# Substitutions in a minibinder against a probable L-asparaginase

The target is the probable L-asparaginase (ansA) of Deinococcus radiodurans.

Target sequence: MPASLPRLALIHTGGTIASRPSPDGRGLTPQTPPALPGLEGVQVSEHQPFNLPSPHVTPAHMQQLAHLIEQLAGGHDAVVVTHGTDTLEETAFFLHLCLPAGLPVVLTGSMRHAEEVSWDGPGNLLDAAQVALCPQTAGRGPLVVFGGDIFDARTVTKVHTSAVDAFGGYPGPIGRIDRTAAGPQVHYFARPEPRPTFRPVTLERRVEILYAYAGWQGEGYAGALERADGLVIAALGTGNLPPELLPLIAATDKPVVLATRTHAGPILPVYGYAGGGATLVEAGAIPASFLNAHKARLLLLVLLNLGASREDIRRVFTQGVF

Starting binder sequence: SKVTITFKVDSPEEARKILWEIIWLAYRYNGEVTFYIRNGKVVFWIRVNDPEEAERIAEEIKKLAEELGLEVTVEVREKE

In silico complex, binder last:
């Protein structure tokens, strides 16, 4: 019995994959969205809610995208999103937090533009579509596909400014797509996990990030705390700060989340010296688990906009409920 | 094999009263939880693998709603 063709929604948002050198030599400028390379037997609808370089993408744009995906869910089997690479991982994580896991959503982009030799746009786009339509992808939530690797939205990050294989993260990809004589082969190394979804109505709360460095005495802390409803600090190592931060963190009821400026690894609050992670957590700081600072900011933003108490926020982060 | 528990709350404002209790309830049972707004109401979905757990969850939701002064109808349905 013949079945209807699979239905794929292709959502373009911009980035290098949708850019070309300007005629006047001033750099890359937005262009028409990339075409999906030949994908036989699939009904493709195309959408462009916005066309932005990824540094211009905001959480409001991410929420707009989440809403569009929810509207498309009833009419499609999968979604592919093209996105600029600088904030792609933030959009992926926002969608992970806000969308139910059932509908496959795969994000991708490119490191090269269409006029470069061996540009990676068509391969990433075709891989993303084939992963999104793979039956094993259902129930995994939003994924990032790049260079044949499949990444979990919680852990994926851009680890190189210019390399074609710019995406990585700890602990690494959760799967791969490879092409064979028999067609594409998708292989997953991990099972999907249940998780809650968080759907804020508005994004009016403010979360700011502070970056720790050798000799930091808390410059900028008071101002950031005044402007924001919560803070994320990209702390040192396993979640340590200079001693001057300890009384500052103890003095506020606003959530202060400790992420690490270290490339990978979780917050481990084990050091007992003044400003050591154990003392900061005792004073009320919230370890970000394995989330980097900008993903911890998005989670905190979503929780604040859902009216989470400080204790609810602490539980979400520390029990890994995301 | 999944069992779905659903209920509606009349407004986002009323949903805020129970939201975090529902999130933590679902987490305790390793359940998947989502919610969305439809026609001004908030619809909650919780999915678990065990029908007995689903019935316990439904009972806890009814109790929480009563304590919070919310009138809800809780439905439990096995997923095909």
């Amino acid at each position: 019995m013949p079945a209807s063709l699979p239905r794929l929604a292709l959502i373009h948002t911009g980035g290098t994959i949708a850019s070309r050198p300007s005629p006047d030599g001033r750099g890359l400028t937005p262009q028409t969205p990339p075409a999906l390379p030949g994908l036989e037997g699939v009904q493709v609808s195309e959408h462009q809610p916005f066309n932005l370089p990824s540094p211009h993408v905001t959480p409001a744009h991410m929420q707009q995208l989440a809403h569009l995906i929810e509207q498309l869910a009833g009419g499609h089997d999968a979604v592919v999103v093209t996105h600029g690479t600088d904030t792609l991982e933030e959009t992926a994580f926002f969608l992970h937090l806000c969308l139910p896991a059932g509908l496959p959503v795969v994000l991708t982009g490119s490191m090269r533009h269409a006029e470069e030799v061996s540009w990676d746009g068509p391969g990433n786009l075709l891989d993303a579509a084939q992963v999104a339509l793979c039956p094993q992808t259902a129930g995994r939530g939003p994924l990032v596909v790049f260079g044949g690797d499949i990444f979990d939205a919680r852990t994926v990050t851009k680890v190189h400014t210019s390399a074609v294989d710019a995406f990585g993260g700890y602990p690494g990809p959760i799967g791969r797509i490879d092409r064979t004589a028999a067609g594409p082969q998708v292989h997953y190394f991990a099972r999907p996990e249940p998780r809650p979804t968080f759907r804020p109505v508005t994004l009016e709360r403010r979360v700011e990030i502070l970056y720790a460095y050798a000799g930091w005495q808390g410059e900028g802390y008071a101002g950031a705390l005044e402007r924001a409803d919560g803070l994320v600090i990209a702390a040192l190592g396993t979640g340590n700060l200079p001693p001057e931060l300890l009384p500052l963190i103890a003095a506020t009821d606003k959530p202060v989340v400790l992420a690490t400026r270290t490339h990978a690894g979780p917050i481990l609050p084990v050091y007992g010296y003044a400003g050591g992670g154990a003392t900061l957590v005792e004073a009320g700081a919230i370890p970000a688990s394995f989330l980097n600072a900008h993903k911890a900011r998005l989670l905190l933003l979503v929780l604040l906009n859902l009216g989470a108490s400080r204790e609810d926020i602490r539980r979400v982060f520390t029990q890994g409920v995301f | 094999s999944k069992v779905t528990i659903t209920f509606k709350v009349d407004s986002p404002e009323e949903a805020r009263k129970i939201l975090w209790e529902i999130i933590w309830l679902a987490y305790r049972y390793n359940g998947e939880v989502t919610f969305y707004i439809r026609n001004g109401k908030v619809v909650f979905w919780i999915r678990v693998n065990d029908p007995e757990e689903a019935e316990r969850i439904a009972e806890e939701i009814k109790k929480l709603a009563e304590e919070l002064g919310l009138e809800v109808t809780v439905e439990v349905r096995e997923k095909e």

All structures and binding effects described here are computed rather than measured, so experiments might show something different.

## The binder helix and its neighboring loop and strand

Variant 1. What happens when the starting binder receives Tyr27Met in its first helix and Thr34Gln in its second strand?

Result: The pair is predicted to be probably deleterious, and the starting design is kept. In that design, binder Tyr27 rests against target Val321 and binder Thr34 against target Thr197. The variant cannot be placed reliably on the target, so its contacts are unknown. A flexible methionine may cover Val321 less well than a ring does, but either substitution could be responsible.

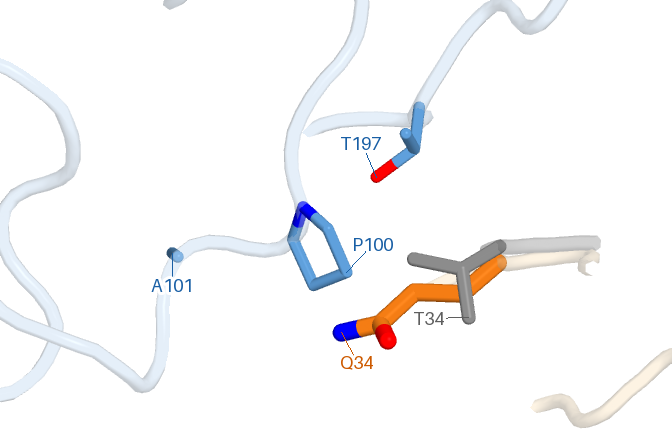
Thr34Gln is shown with target Pro100, Ala101 and Thr197, the old side chain in gray, the new one in orange and target residues in blue. Here and below, any dashes link polar atoms that lie close in one sampled model; the text goes by what most predictions agree on, which may be fewer bonds.

Variant 2. How do Trp24Asp and Tyr27Phe, both in the helix, affect the starting binder?

Result: This variant is predicted to bind more weakly and is set aside. Binder Trp24 ordinarily forms a hydrogen bond with target Asp312 and lies against that residue, Arg315, Val316 and Val321. No dependable arrangement emerges after the change. Aspartate removes a broad nonpolar surface and would bring a negative charge near Asp312, a plausible cost, though it cannot be separated from the loss of the Tyr27 hydroxyl.

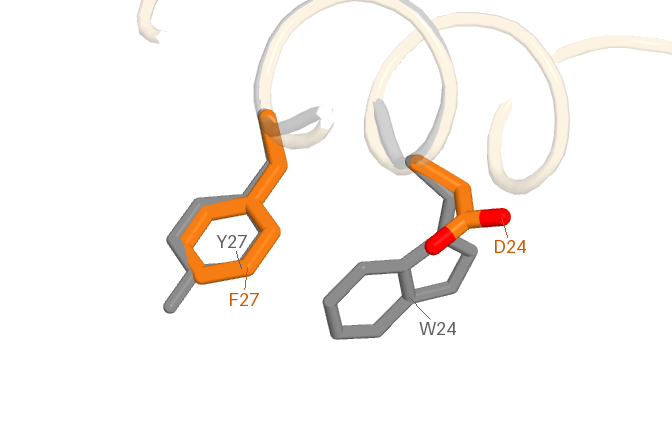
Trp24Asp and Tyr27Phe are shown with the old binder laid onto the new pose and no target residue close enough to draw.

Variant 3. What follows from combining Tyr27Trp with Gly31Ala, in the loop after the helix?

Result: The binder is predicted to bind far more tightly, and this becomes the best design so far. Trp27 keeps the contact with target Val321 and adds a hydrogen bond to target Gln319, while Ala31 just grazes target Pro194. Elsewhere, binder Ile23 gains contact with target Pro196. Target Arg199 now meets binder Tyr36 and forms a hydrogen bond with the backbone of binder Phe35, which loses contact with target Leu306.

The larger ring may fill the space beside Val321 better, and alanine may steady the loop by restricting its backbone. Neither can take the credit alone, and both are carried forward.

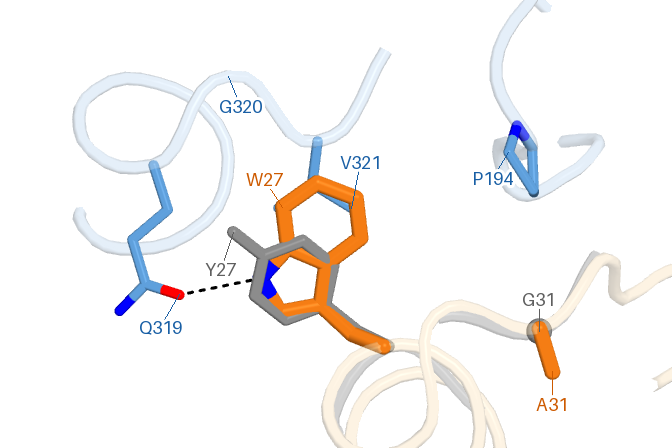
Tyr27Trp and Gly31Ala are shown with target Pro194, Gln319, Gly320 and Val321.

Variant 4. How does this new design respond to Ile23Met in the helix together with Ala31Gly?

Result: The predicted effect is strongly deleterious, so neither is kept. Before the change, binder Ile23 sits against target Pro196 and Phe198; afterward, the binder's position is uncertain. A branched, fairly rigid isoleucine may fit those rings better than methionine, or glycine may loosen the loop, or both.

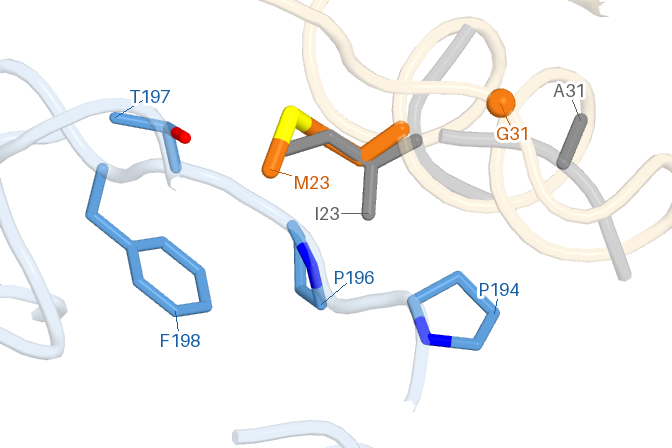
Ile23Met and Ala31Gly are shown with target Pro194, Pro196, Thr197 and Phe198.

Variant 5. What does the loop substitution Ala31Trp do on its own?

Result: Much weaker binding is predicted, and Ala31 stays. Alanine makes only a glancing contact with target Pro194, and the tryptophan variant has no trustworthy placement. A reasonable inference is that this loop position cannot accommodate so large a side chain.

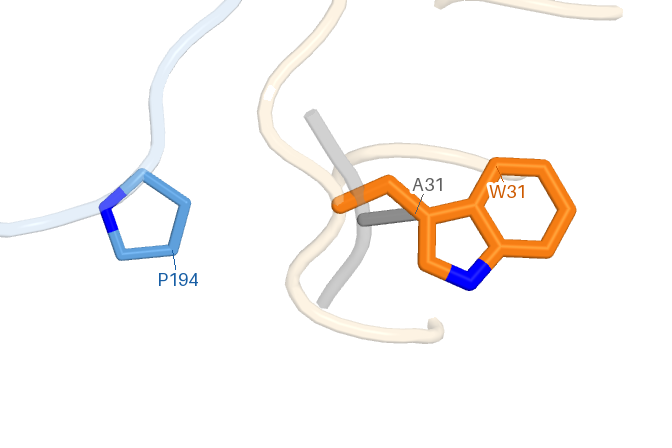
Ala31Trp is shown with target Pro194.

Variant 6. What if Ile23Val accompanies Ala31Gly?

Result: This pair is predicted to be strongly deleterious and is dropped. The modelled complex is too uncertain to supply new contacts. Valine keeps the branching of isoleucine but has one carbon fewer, so it may reach target Pro196 and Phe198 less well. However, variants 4 and 6 share Ala31Gly, which could account for both outcomes without any penalty at binder position 23.

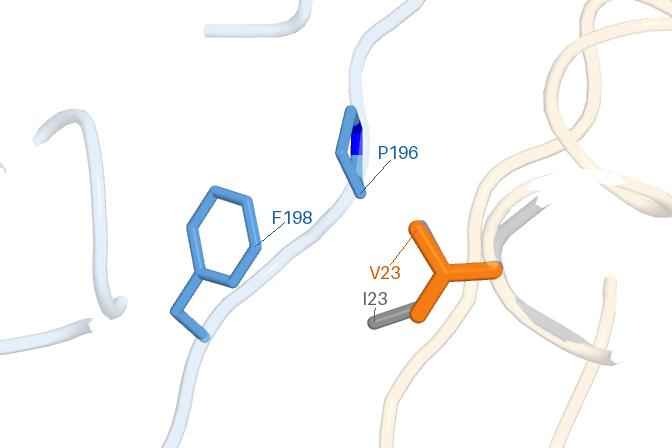
Ile23Val is shown with target Pro196 and Phe198.

## The helix face opposite target Asp312 and Val316

Variant 7. What is the effect of Trp24Ser on the best design so far?

Result: The variant is predicted to bind much more weakly and is not retained. Binder Trp24 spans target Asp312, Arg315, Val316 and Val321, whereas serine yields no reliable binding geometry. Serine can form hydrogen bonds, but it is probably too small and polar to replace the ring across this patch.

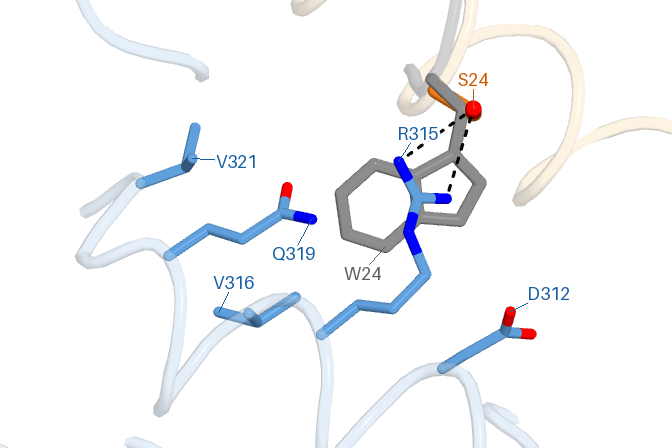
Trp24Ser is shown with target Asp312, Arg315, Val316, Gln319 and Val321.

Variant 8. How does Trp24Met fare at the same position?

Result: Methionine is predicted to be strongly deleterious, leaving the best design so far unchanged. Where the binder sits is again unclear. Since methionine is fairly large and nonpolar, hydrophobicity alone seems insufficient to replace the tryptophan contacts around target Val316 and Val321. Shape or rigidity may also matter.

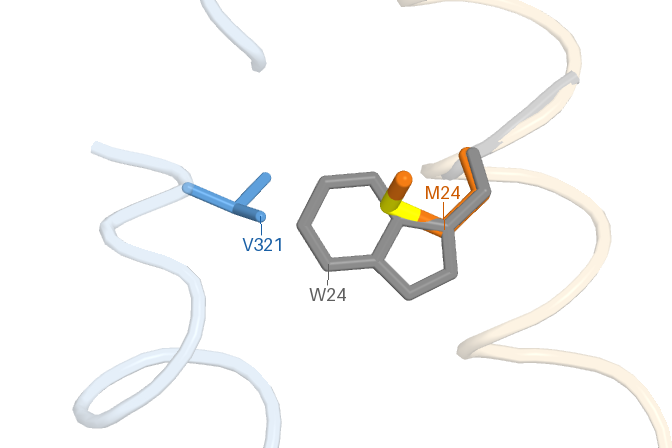
Trp24Met is shown with target Val321, the old binder laid onto the new pose.

Variant 9. And what does Trp24Phe do?

Result: It is predicted to be beneficial, and Phe24 joins the best design so far. Phenylalanine still lies against target Asp312, Arg315, Val316 and Val321, though it cannot form the hydrogen bond to Asp312. Together with the serine and methionine variants, this suggests that a flat aromatic ring matters more here than that bond.

Other contacts shift too. Binder Trp27 reaches target Pro196 but gives up its hydrogen bond to Gln319, and binder Arg28 approaches the likewise positive target Arg315. Target Leu306 loses its contact with binder Leu19 and its backbone hydrogen bond with binder Trp20. The smaller ring may let the helix settle differently, but the contacts do not clearly explain the gain.

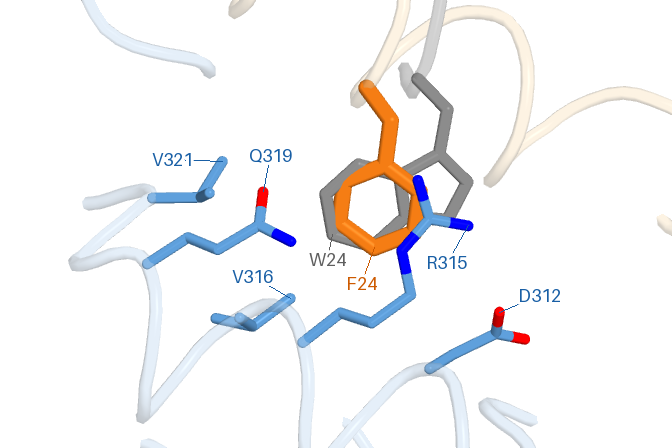
Trp24Phe is shown with target Asp312, Arg315, Val316, Gln319 and Val321.

## The binder strand along target Pro194 to Arg199

Variant 10. What happens with Phe35Tyr, in the binder's second strand?

Result: The prediction is for far weaker binding, so Phe35 remains. In the best design so far, it contacts target Arg199 and Leu306, and its backbone forms a hydrogen bond with Arg199. With tyrosine, no convincing complex is obtained. The only addition is a hydroxyl, which may be crowded or buried without a polar partner.

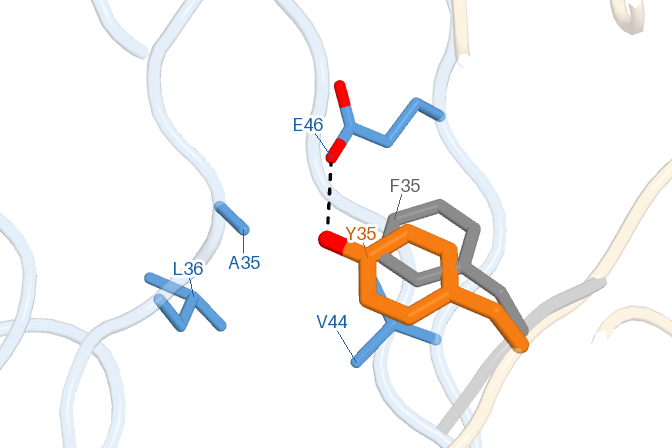
Phe35Tyr is shown with target Ala35, Leu36, Val44 and Glu46, the old binder laid onto the new pose.

Variant 11. How does the neighboring substitution Thr34Asp affect the binder?

Result: This variant is predicted to bind more tightly and becomes the best design so far. Just before the change, binder Thr34 forms a hydrogen bond with target Arg199. Aspartate makes a salt bridge with that arginine and also rests against target Thr197. Pairing opposite charges is the likely advantage over a neutral side chain.

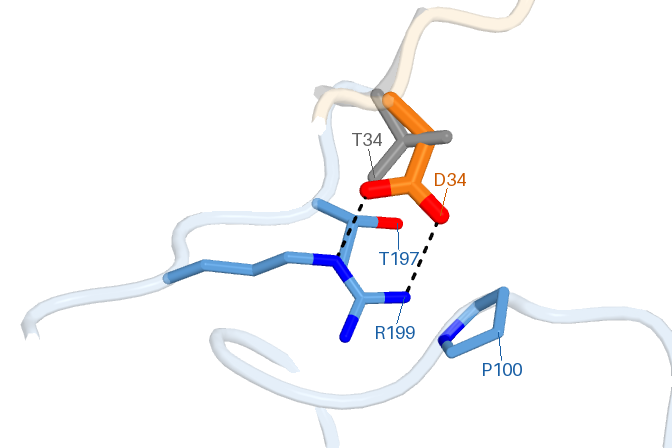
Thr34Asp is shown with target Pro100, Thr197 and Arg199.

Variant 12. What comes of Val33Ala, one position earlier in the strand?

Result: A strongly deleterious effect is predicted, and Val33 is kept. Valine sits against target Pro196 while its backbone forms a hydrogen bond with the backbone of target Thr197. Alanine holds no lasting contact with the target. Binder Asp34 also loses touch with Thr197, and binder Phe35 loses its backbone bond to target Arg199. In the helix, Trp20 gains contact with target Val316, while Glu21 comes near the similarly negative target Asp312. The valine side chain appears to hold the strand where its backbone can pair with the target.

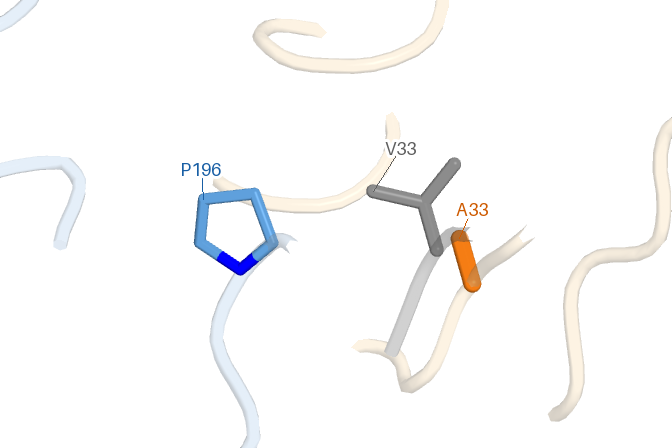
Val33Ala is shown with target Pro196.

Variant 13. What does Glu32Leu do near the start of the strand?

Result: The binder is predicted to bind much more weakly, so Glu32 stays. Glutamate only brushes target Ala101, Pro194 and Arg195. Leucine makes firmer contact with Pro194, and binder Trp20 gains contact with target Val316, so the contacts do not explain the loss. Glutamate may offer a loose attraction to Arg195 or simply suit a position near water.

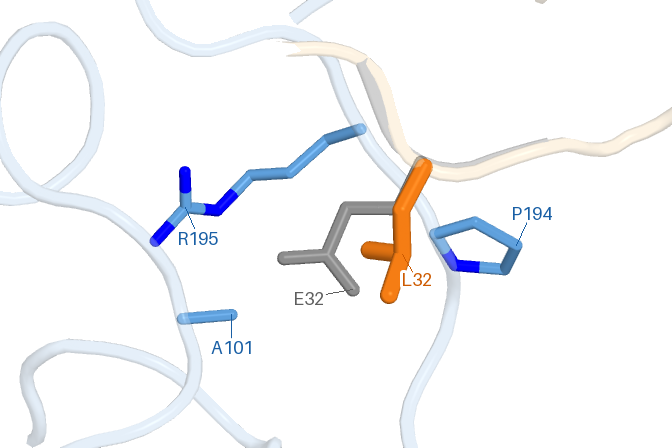
Glu32Leu is shown with target Ala101, Pro194 and Arg195.

Variant 14. How does Tyr36Gln, farther along the strand, compare with the best design so far?

Result: The substitution is predicted to be about neutral and is not carried forward. Binder Tyr36 scarcely reaches target Arg199, whereas glutamine lies against it. Contacts of binder Trp20 with target Leu306 and binder Ile23 with target Phe198 disappear, but so does the close approach of binder Arg28 to target Arg315. These gains and losses may offset one another.

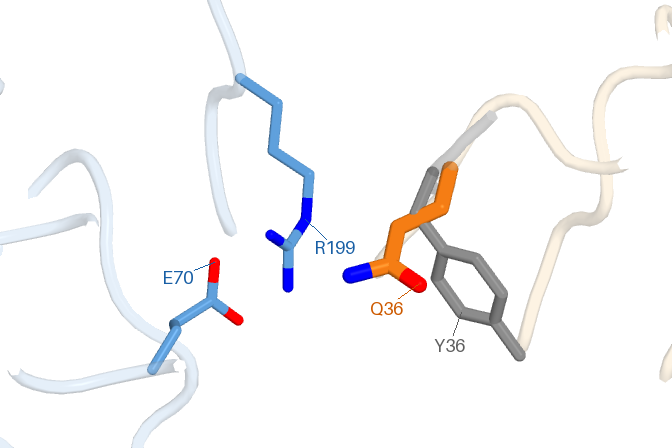
Tyr36Gln is shown with target Glu70 and Arg199.

## The whole interface

The best design overall is variant 11, which carries Trp24Phe, Tyr27Trp, Gly31Ala and Thr34Asp. It is predicted to bind far more tightly than the starting design, and its interface is modelled with confidence.

Final binder sequence: SKVTITFKVDSPEEARKILWEIIFLAWRYNAEVDFYIRNGKVVFWIRVNDPEEAERIAEEIKKLAEELGLEVTVEVREKE

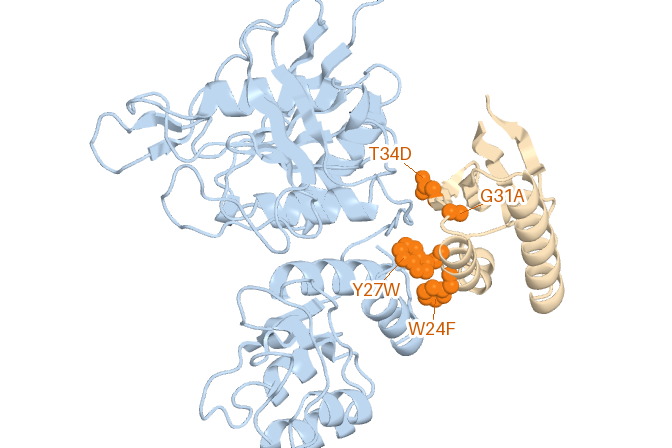
The final complex is shown with the target in pale blue, the binder in pale orange and the side chains that differ from the start as orange spheres.

The predictions favor a binder helix with a broad nonpolar face. Binder Trp20, never varied here, covers target Phe198, Leu303, Leu306, Ala308 and Asp312, while binder Ile23 meets target Pro196 and Phe198. Position 24 favors an aromatic ring against target Asp312, Arg315, Val316 and Val321, with phenylalanine ahead of tryptophan. Binder Trp27 spans target Arg195, Pro196, Gly320 and Val321, and is favored in combination with a small alanine at loop position 31.

Along the binder strand, the predictions favor backbone hydrogen bonds to target Thr197 and Arg199. The preferred side chains are valine at 33 against target Pro196, aspartate at 34 paired with Arg199, and phenylalanine at 35 against Arg199 and target Leu306. Position 32 prefers glutamate to leucine, while 36 accepts tyrosine or glutamine. The predictions argue against serine or methionine at 24, tryptophan at 31, alanine at 33, tyrosine at 35, and methionine or valine at 23 combined with glycine at 31.